Editing a minibinder against the S1 domain of an archaeal initiation factor

The target was the S1 motif domain of translation initiation factor 2 subunit alpha from Halobacterium salinarum.

Target sequence: GELVVGKVDDIEDFGVFVDLEQYQDKRGLVHVSEVASGWIKNVRDHVNEDQTVVAKVLGVDESAQQIDLSLK

Starting minibinder, 76 residues: MSIYDRLLEAAEENPELNRPAPLDEEEAEELASELRREAGLDAEDEDEVFAALQYGKSNPGSIADVVRAYRAFRSR

In silico complex, binder last:
């Protein structure tokens, strides 16, 4: 877990994609299960596009060029 | 035996519980409560059950399929 700063780029039913200033070759993903506790009815109720967030790094998926993040 | 192993076993051993992953909150709450009890988990584990069920939003399928996908995600 390190903390990183990023900007919400895209919002899907399964998660939130985040552009990371510290990791230009990879994209961040906050899976819907990591957005908040409980059942998430609408992801867009929790985040906005272009919003700046601070997230915890859970792991790196090198094959997908993806960093798994948590907002919890 | 892990929480994820218990959830998977409960779904596989109880076909009535191995339904398509829920898409709405009311169905998810009902299924999470039933699945948690059948798996022998405490109420404090319910958030983890919700996390597993929400994996159906990215990996559609039965509860067993969804729990397998979630377990793989958590092991990364």
């Amino acid at each position: 877990g390190e903390l990183v700063v990023g900007k919400v780029d895209d919002i899907e039913d399964f998660g939130v994609f985040v552009d990371l200033e510290q990791y230009q070759d990879k994209r961040g993903l906050v899976h819907v299960s990591e957005v908040a506790s409980g059942w998430i009815k609408n992801v867009r109720d929790h985040v906005n596009e272009d919003q700046t967030v601070v997230a915890k790094v859970l792991g790196v998926d090198e094959s997908a060029q993806q960093i798994d993040l948590s907002l919890k | 035996m892990s929480i994820y192993d218990r959830l998977l076993e409960a779904a596989e051993e109880n076909p009535e519980l191995n339904r398509p992953a829920p898409l709405d909150e009311e169905e998810a709450e009902e299924l999470a409560s039933e699945l948690r009890r059948e798996a022998g988990l405490d109420a404090e584990d319910e958030d983890e059950v919700f996390a597993a069920l929400q994996y159906g939003k990215s990996n559609p399928g039965s509860i067993a399929d969804v729990v397998r996908a979630y377990r793989a995600f958590r092991s990364r």

The site on the target took in His31, a short helix from Val32 to Glu34, a loop from Ala36 to Lys41, a strand surface around Leu58, Gly59 and Asp68, and Lys72. Nothing was tested at the bench, so all structures and binding changes here are computed predictions.

1. The first candidate changed Ala51 to Ser and Lys57 to Leu in binder helix 3. Ala51 had grazed target Ser33, while Lys57 had lain against target Val32 and Trp39 and hydrogen-bonded to the Ile40 backbone. The pair was predicted to bind more tightly and became the working design. Ser51 hydrogen-bonded to target Lys72, and Leu57 had no consistent contact. Elsewhere, binder Glu48 gained a salt bridge to Lys72, while binder Gln54 lost its bond to target Gly38. Engaging Lys72 may have helped, but neither edit was tested alone.

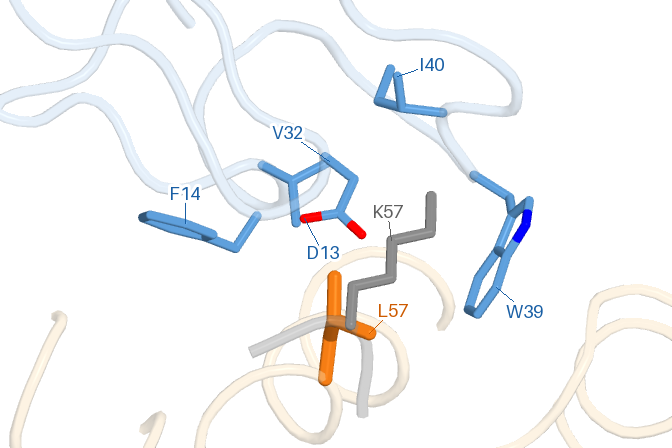
Lys57 to Leu near target Val32, Trp39 and Ile40, with the old side chain gray, the new one orange and target residues blue. Dashes in these pictures mark polar contacts in a single prediction; the text goes by what most predictions agree on, which may be fewer bonds.

2. Next came Gln54 to Trp and Tyr55 to Phe, also in helix 3. Gln54 had nestled against target Val32, Trp39 and Ile40, hydrogen-bonding to the Ile40 backbone, and Tyr55 had rested on target His31 and Ser33. Predicted binding was far weaker, and no reliable pose emerged. A bulky indole may not have fitted where the amide did, though the missing tyrosine hydroxyl could also have mattered.

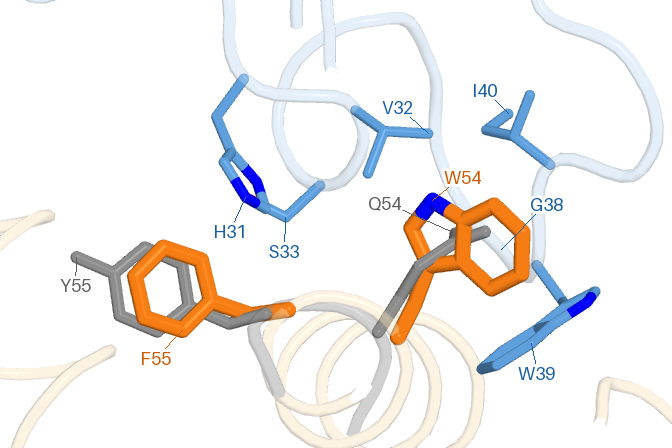
Gln54 to Trp and Tyr55 to Phe, overlaid on the earlier pose near target His31, Val32, Trp39 and Ile40.

3. Glu25 to Leu replaced a helix 2 residue that touched target Trp39 and formed a salt bridge with Lys41. This candidate was predicted to bind much more weakly. It could not be placed with confidence, but trading a charge pair for a greasy side chain beside lysine was a plausible cost.

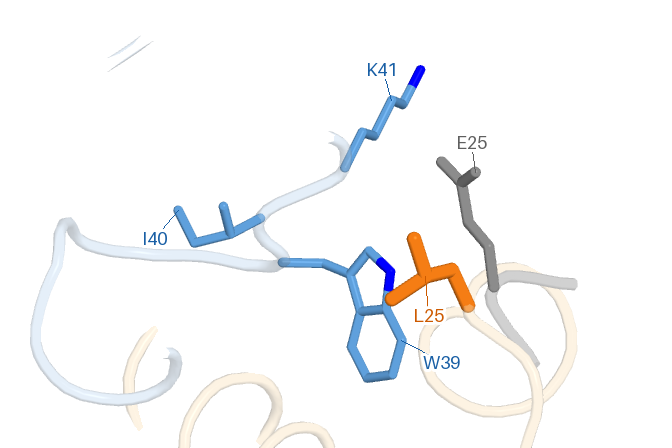
Glu25 to Leu, overlaid on the earlier pose beside target Trp39 and Lys41.

4. Gln54 to Asn shortened the side chain that met target Val32, Trp39 and the Ile40 backbone. The prediction was for far weaker binding, with no dependable pose. Asparagine keeps the amide but lacks one methylene, so reach probably mattered here.

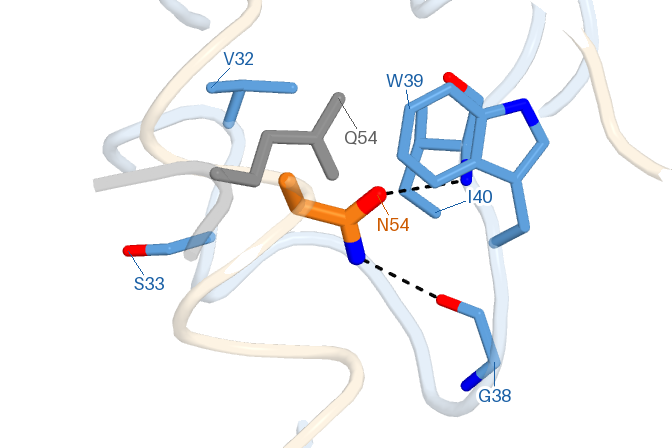
Gln54 to Asn beside target Val32, Trp39 and Ile40.

5. Leu23 to Asp, in a binder loop, came with Arg76 to Gln at the C-terminus. Neither old residue had a stable target contact in the working design, although Arg76 had originally paired with target Asp61 and Asp68. The candidate was predicted to bind more tightly, and both edits were kept. Asp23 only brushed target Trp39, whereas Gln76 settled on target Leu58 and Gly59 and hydrogen-bonded to Asp68. That foothold could explain the gain, but the edits were not separated.

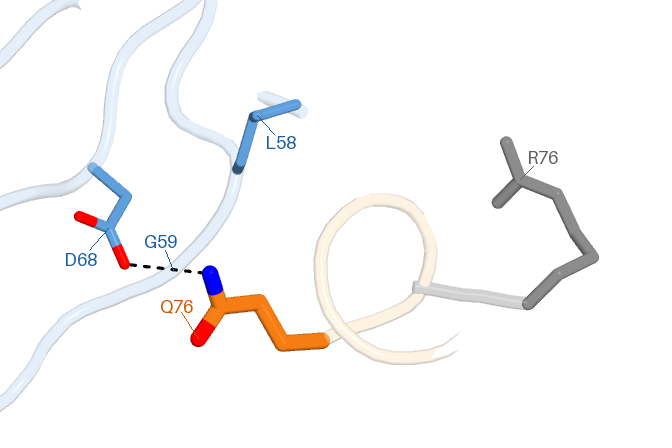
Arg76 to Gln near target Leu58, Gly59 and Asp68, with the old binder overlaid on the new pose.

6. This candidate combined Asp47 to Thr in helix 3 with Arg74 to His in helix 4. Asp47 had touched target Ser37 and Gly38, bonding backbone to backbone with the latter. Arg74 had a salt bridge to target Glu34 and a hydrogen bond to Ser70. Modelled binding weakened sharply. Thr47 kept the backbone bond but lost packing against Gly38, and His74 made only a hydrogen bond to Glu34. Losing arginine's charge and reach may have contributed.

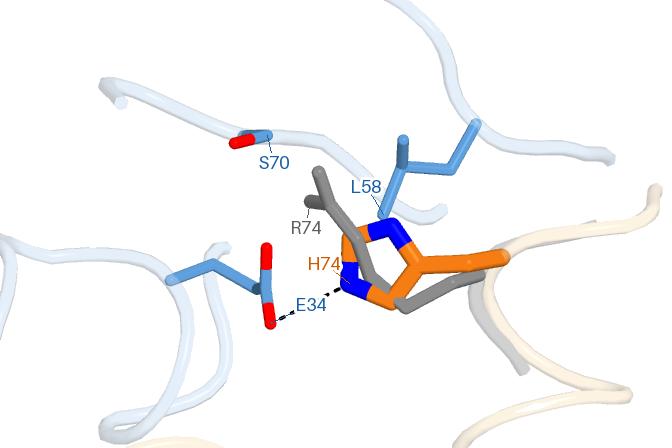
Arg74 to His near target Glu34, Leu58 and Ser70.

7. Ser58 to Ala in helix 3 was paired with Tyr70 to His in helix 4. Ser58 had hydrogen-bonded to target His31, while Tyr70 had lain on target Ser33 and Glu34 and bonded to Glu34 and Lys72. The result was predicted to bind far more weakly, and its placement was uncertain. Removing both hydroxyls probably disrupted those bonds, with each edit's share unknown.

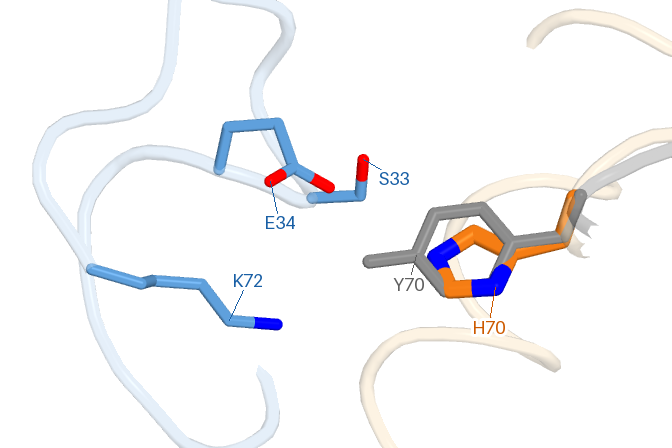
Tyr70 to His, overlaid on the earlier pose near target Ser33, Glu34 and Lys72.

8. Pro22 to Leu and Gln76 to Phe altered two binder loop positions. Pro22 had skimmed target Trp39, and Gln76 had contacted target Leu58, Gly59 and Asp68. Much weaker binding was predicted. Leu22 remained peripheral, Phe76 merely grazed target Gly1, and binder Tyr70 lost its packing on target Ser33 and Glu34. A phenyl ring cannot replace the hydrogen bond to Asp68, which may have freed the tail.

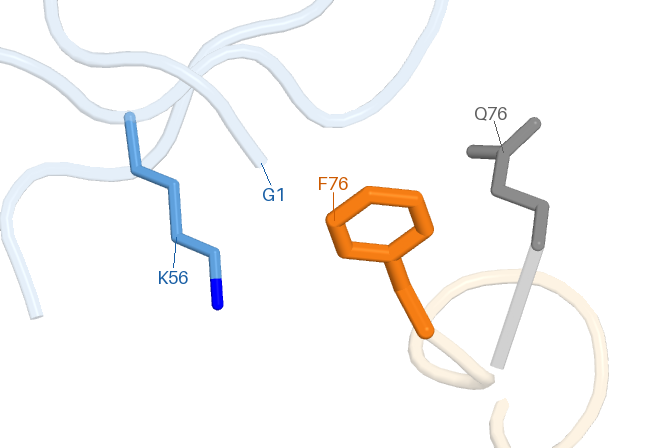
Gln76 to Phe with target Gly1 and Lys56, the old binder overlaid on the new pose.

9. Asp47 to Gln and Tyr70 to Arg changed the binder's contact with target Ser37 and Gly38 and its link between target Glu34 and Lys72. This candidate was predicted to bind more weakly. Gln47 still met the loop. Arg70 bonded to target Ser33 and paired with Glu34 but sat near Lys72, and binder Arg74 lost its bond to target Ser70. Repulsion from the lysine may have offset the new salt bridge.

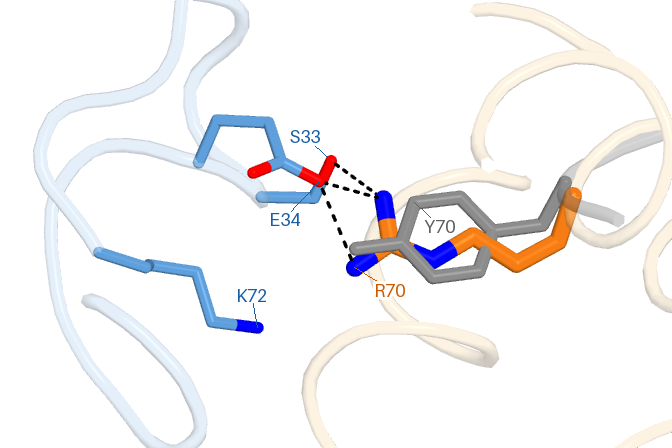
Tyr70 to Arg beside target Ser33, Glu34 and Lys72.

10. Phe73 to Val shrank a helix 4 residue that pressed against target Glu34, Leu58 and Asp68. Computed binding was far weaker, and no trustworthy pose was found. Valine was probably too small to span the surface the ring had covered, and it also suits helices less well.

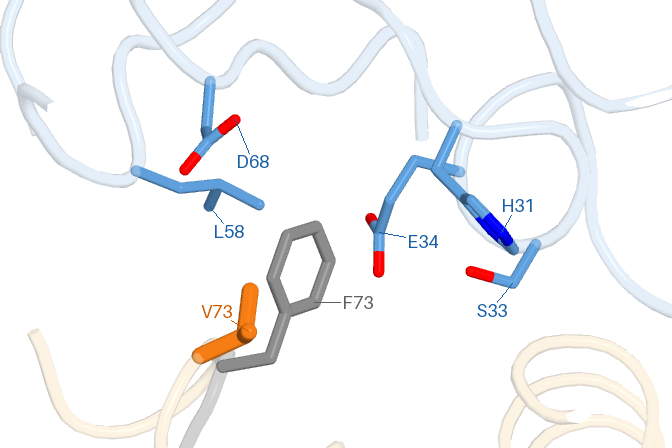
Phe73 to Val near target Glu34, Leu58 and Asp68.

11. Tyr55 to Asp and Tyr70 to Gln replaced the rings lying on target His31 and Ser33, and on Ser33 and Glu34, respectively. Together they gave a candidate predicted to bind much more weakly. Its pose was unresolved, but smaller polar side chains likely covered this stretch poorly.

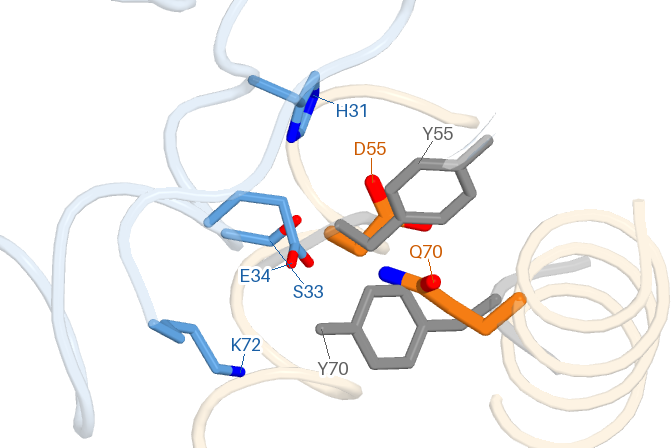
Tyr55 to Asp and Tyr70 to Gln, overlaid on the earlier pose near target His31, Ser33, Glu34 and Lys72.

12. Phe50 to Ile changed a helix 3 residue resting against target Gly38 and Trp39. Tighter binding was predicted, and the edit joined the working design. Ile50 touched the same residues, while neighbouring Ser51 gained a hydrogen bond to the Gly38 backbone. The smaller hydrophobe may have let the helix sit more snugly against the loop.

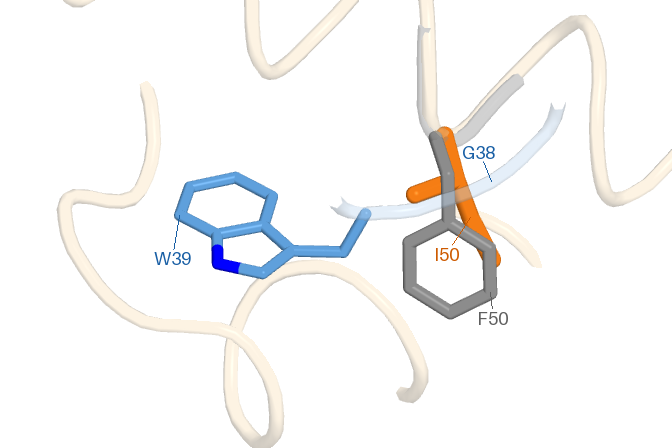
Phe50 to Ile beside target Gly38 and Trp39.

13. Gln54 to Asn was combined with Gln76 to Arg. The two glutamines had hydrogen-bonded to the target's Ile40 backbone and Asp68, respectively. The candidate was predicted to bind far more weakly and had no reliable pose. Asn54 alone had behaved the same way, so the result said little about Arg76.

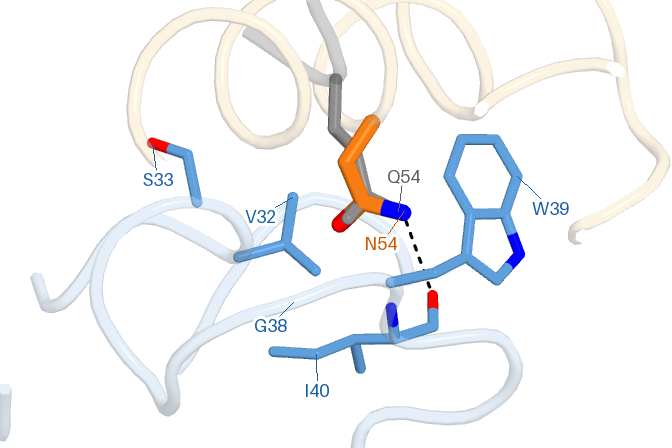
Gln54 to Asn near target Val32, Gly38, Trp39 and Ile40.

14. Glu25 to Pro came with Gln76 to Arg. Glu25 had touched target Trp39 and paired with Lys41, and Gln76 had met target Gly59 and Asp68. Predicted binding was weaker. Pro25 lay against Trp39 and Lys41 without a salt bridge, while Arg76 formed one with Asp68 but left Gly59. The drop was milder than with Leu25, suggesting that charge was not the whole story at position 25.

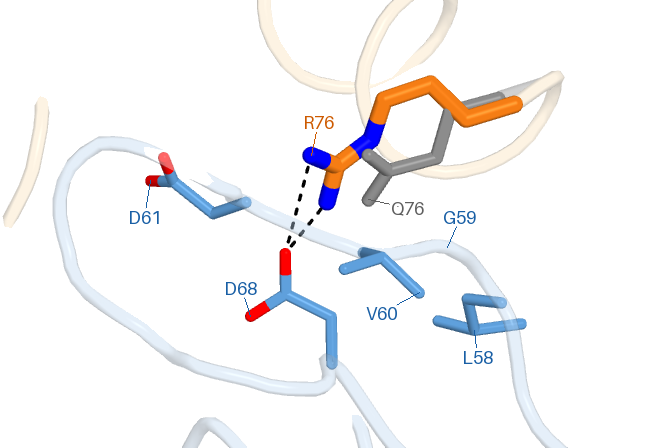
Gln76 to Arg near target Gly59, Asp61 and Asp68.

15. Ser51 to Tyr enlarged the residue that hydrogen-bonded to both target Lys72 and the Gly38 backbone. This one was predicted to bind far more weakly, with no clear placement. The ring probably could not fit where serine's small hydroxyl had linked the two partners.

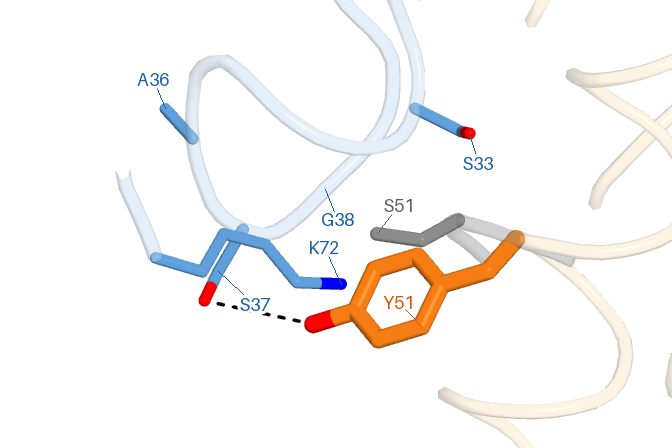
Ser51 to Tyr among target Ser33, Gly38 and Lys72.

16. Gln76 to Lys was the only edit here, at the residue touching target Gly59 and bonding to Asp68. Binding was predicted to be much weaker. Lys76 nevertheless kept the Gly59 contact and made a salt bridge with Asp68, so the contacts did not explain the loss.

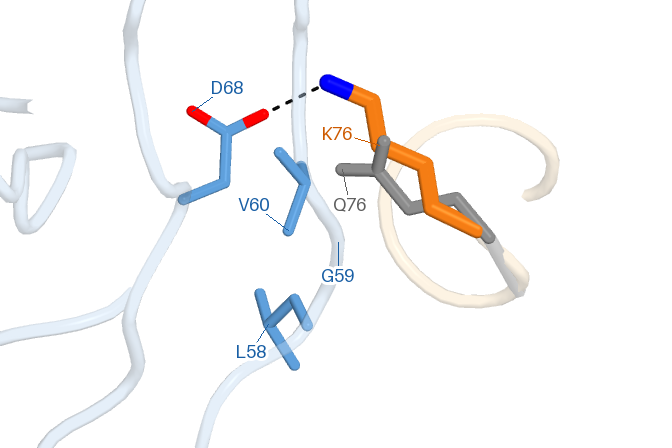
Gln76 to Lys beside target Gly59 and Asp68.

17. Tyr55 to Gln exchanged the ring resting on target His31 and Ser33 for a flexible amide. The candidate was predicted to bind far more weakly. Gln55 scarcely reached either residue, which suggested that the ring's broad surface was important in its own right.

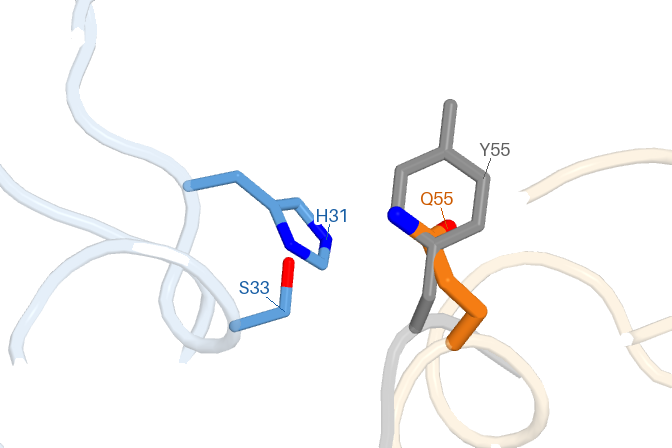
Tyr55 to Gln beside target His31 and Ser33.

18. Asp47 to His was paired with Gln76 to Tyr. Asp47 had sat on target Ser37 and Gly38, and Gln76 had contacted target Gly59 and Asp68. The prediction was for much weaker binding. His47 kept the loop contacts, while Tyr76 lay across target Gly59, Val60 and Asp68 and hydrogen-bonded to Asp68 and the Asp61 backbone. These fuller contacts offered no reason for the drop.

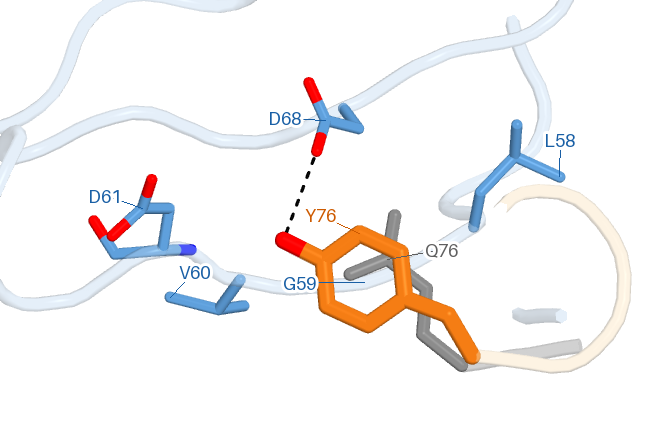
Gln76 to Tyr near target Gly59, Val60, Asp61 and Asp68.

The best design was candidate 12, predicted to bind far more tightly than the start and with a confidently modelled interface. It carried Leu23 to Asp, Phe50 to Ile, Ala51 to Ser, Lys57 to Leu and Arg76 to Gln.

Final sequence: MSIYDRLLEAAEENPELNRPAPDDEEEAEELASELRREAGLDAEDEDEVISALQYGLSNPGSIADVVRAYRAFRSQ

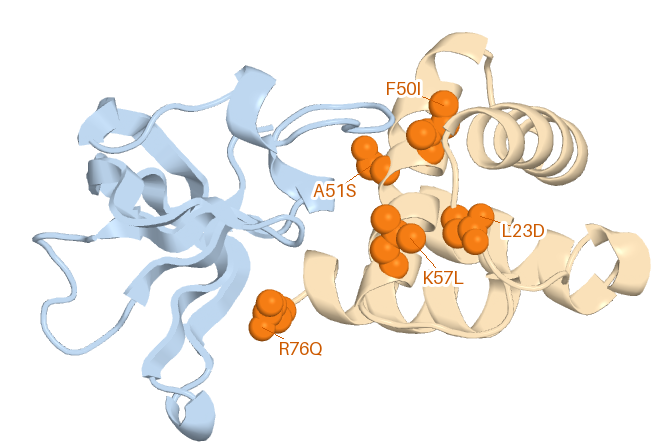
The final complex, with the target pale blue, the binder pale orange and side chains that differ from the start as orange spheres.

Around the target's Trp39 loop, the predictions favored aliphatic packing from binder Ala28, Ile50 and Leu57, a full-length Gln54 reaching the Ile40 backbone, and an acidic Glu25 facing Lys41. They also favored a small hydroxyl at binder position 51, linking target Gly38 and Lys72.

Across the target stretch from His31 to Glu34, they favored the binder's aromatic Tyr55, Tyr70 and Phe73, flanked by hydrogen-bonding Ser58 and positively charged Arg74, although positions 58, 70 and 74 were only edited in pairs. At binder position 76, neutral glutamine beside target Asp68 fared best.

The predictions argued against shrinking those rings, shortening Gln54, adding bulk at 51 or 54, or placing a positive or aromatic residue at 76, even when it appeared to add contacts.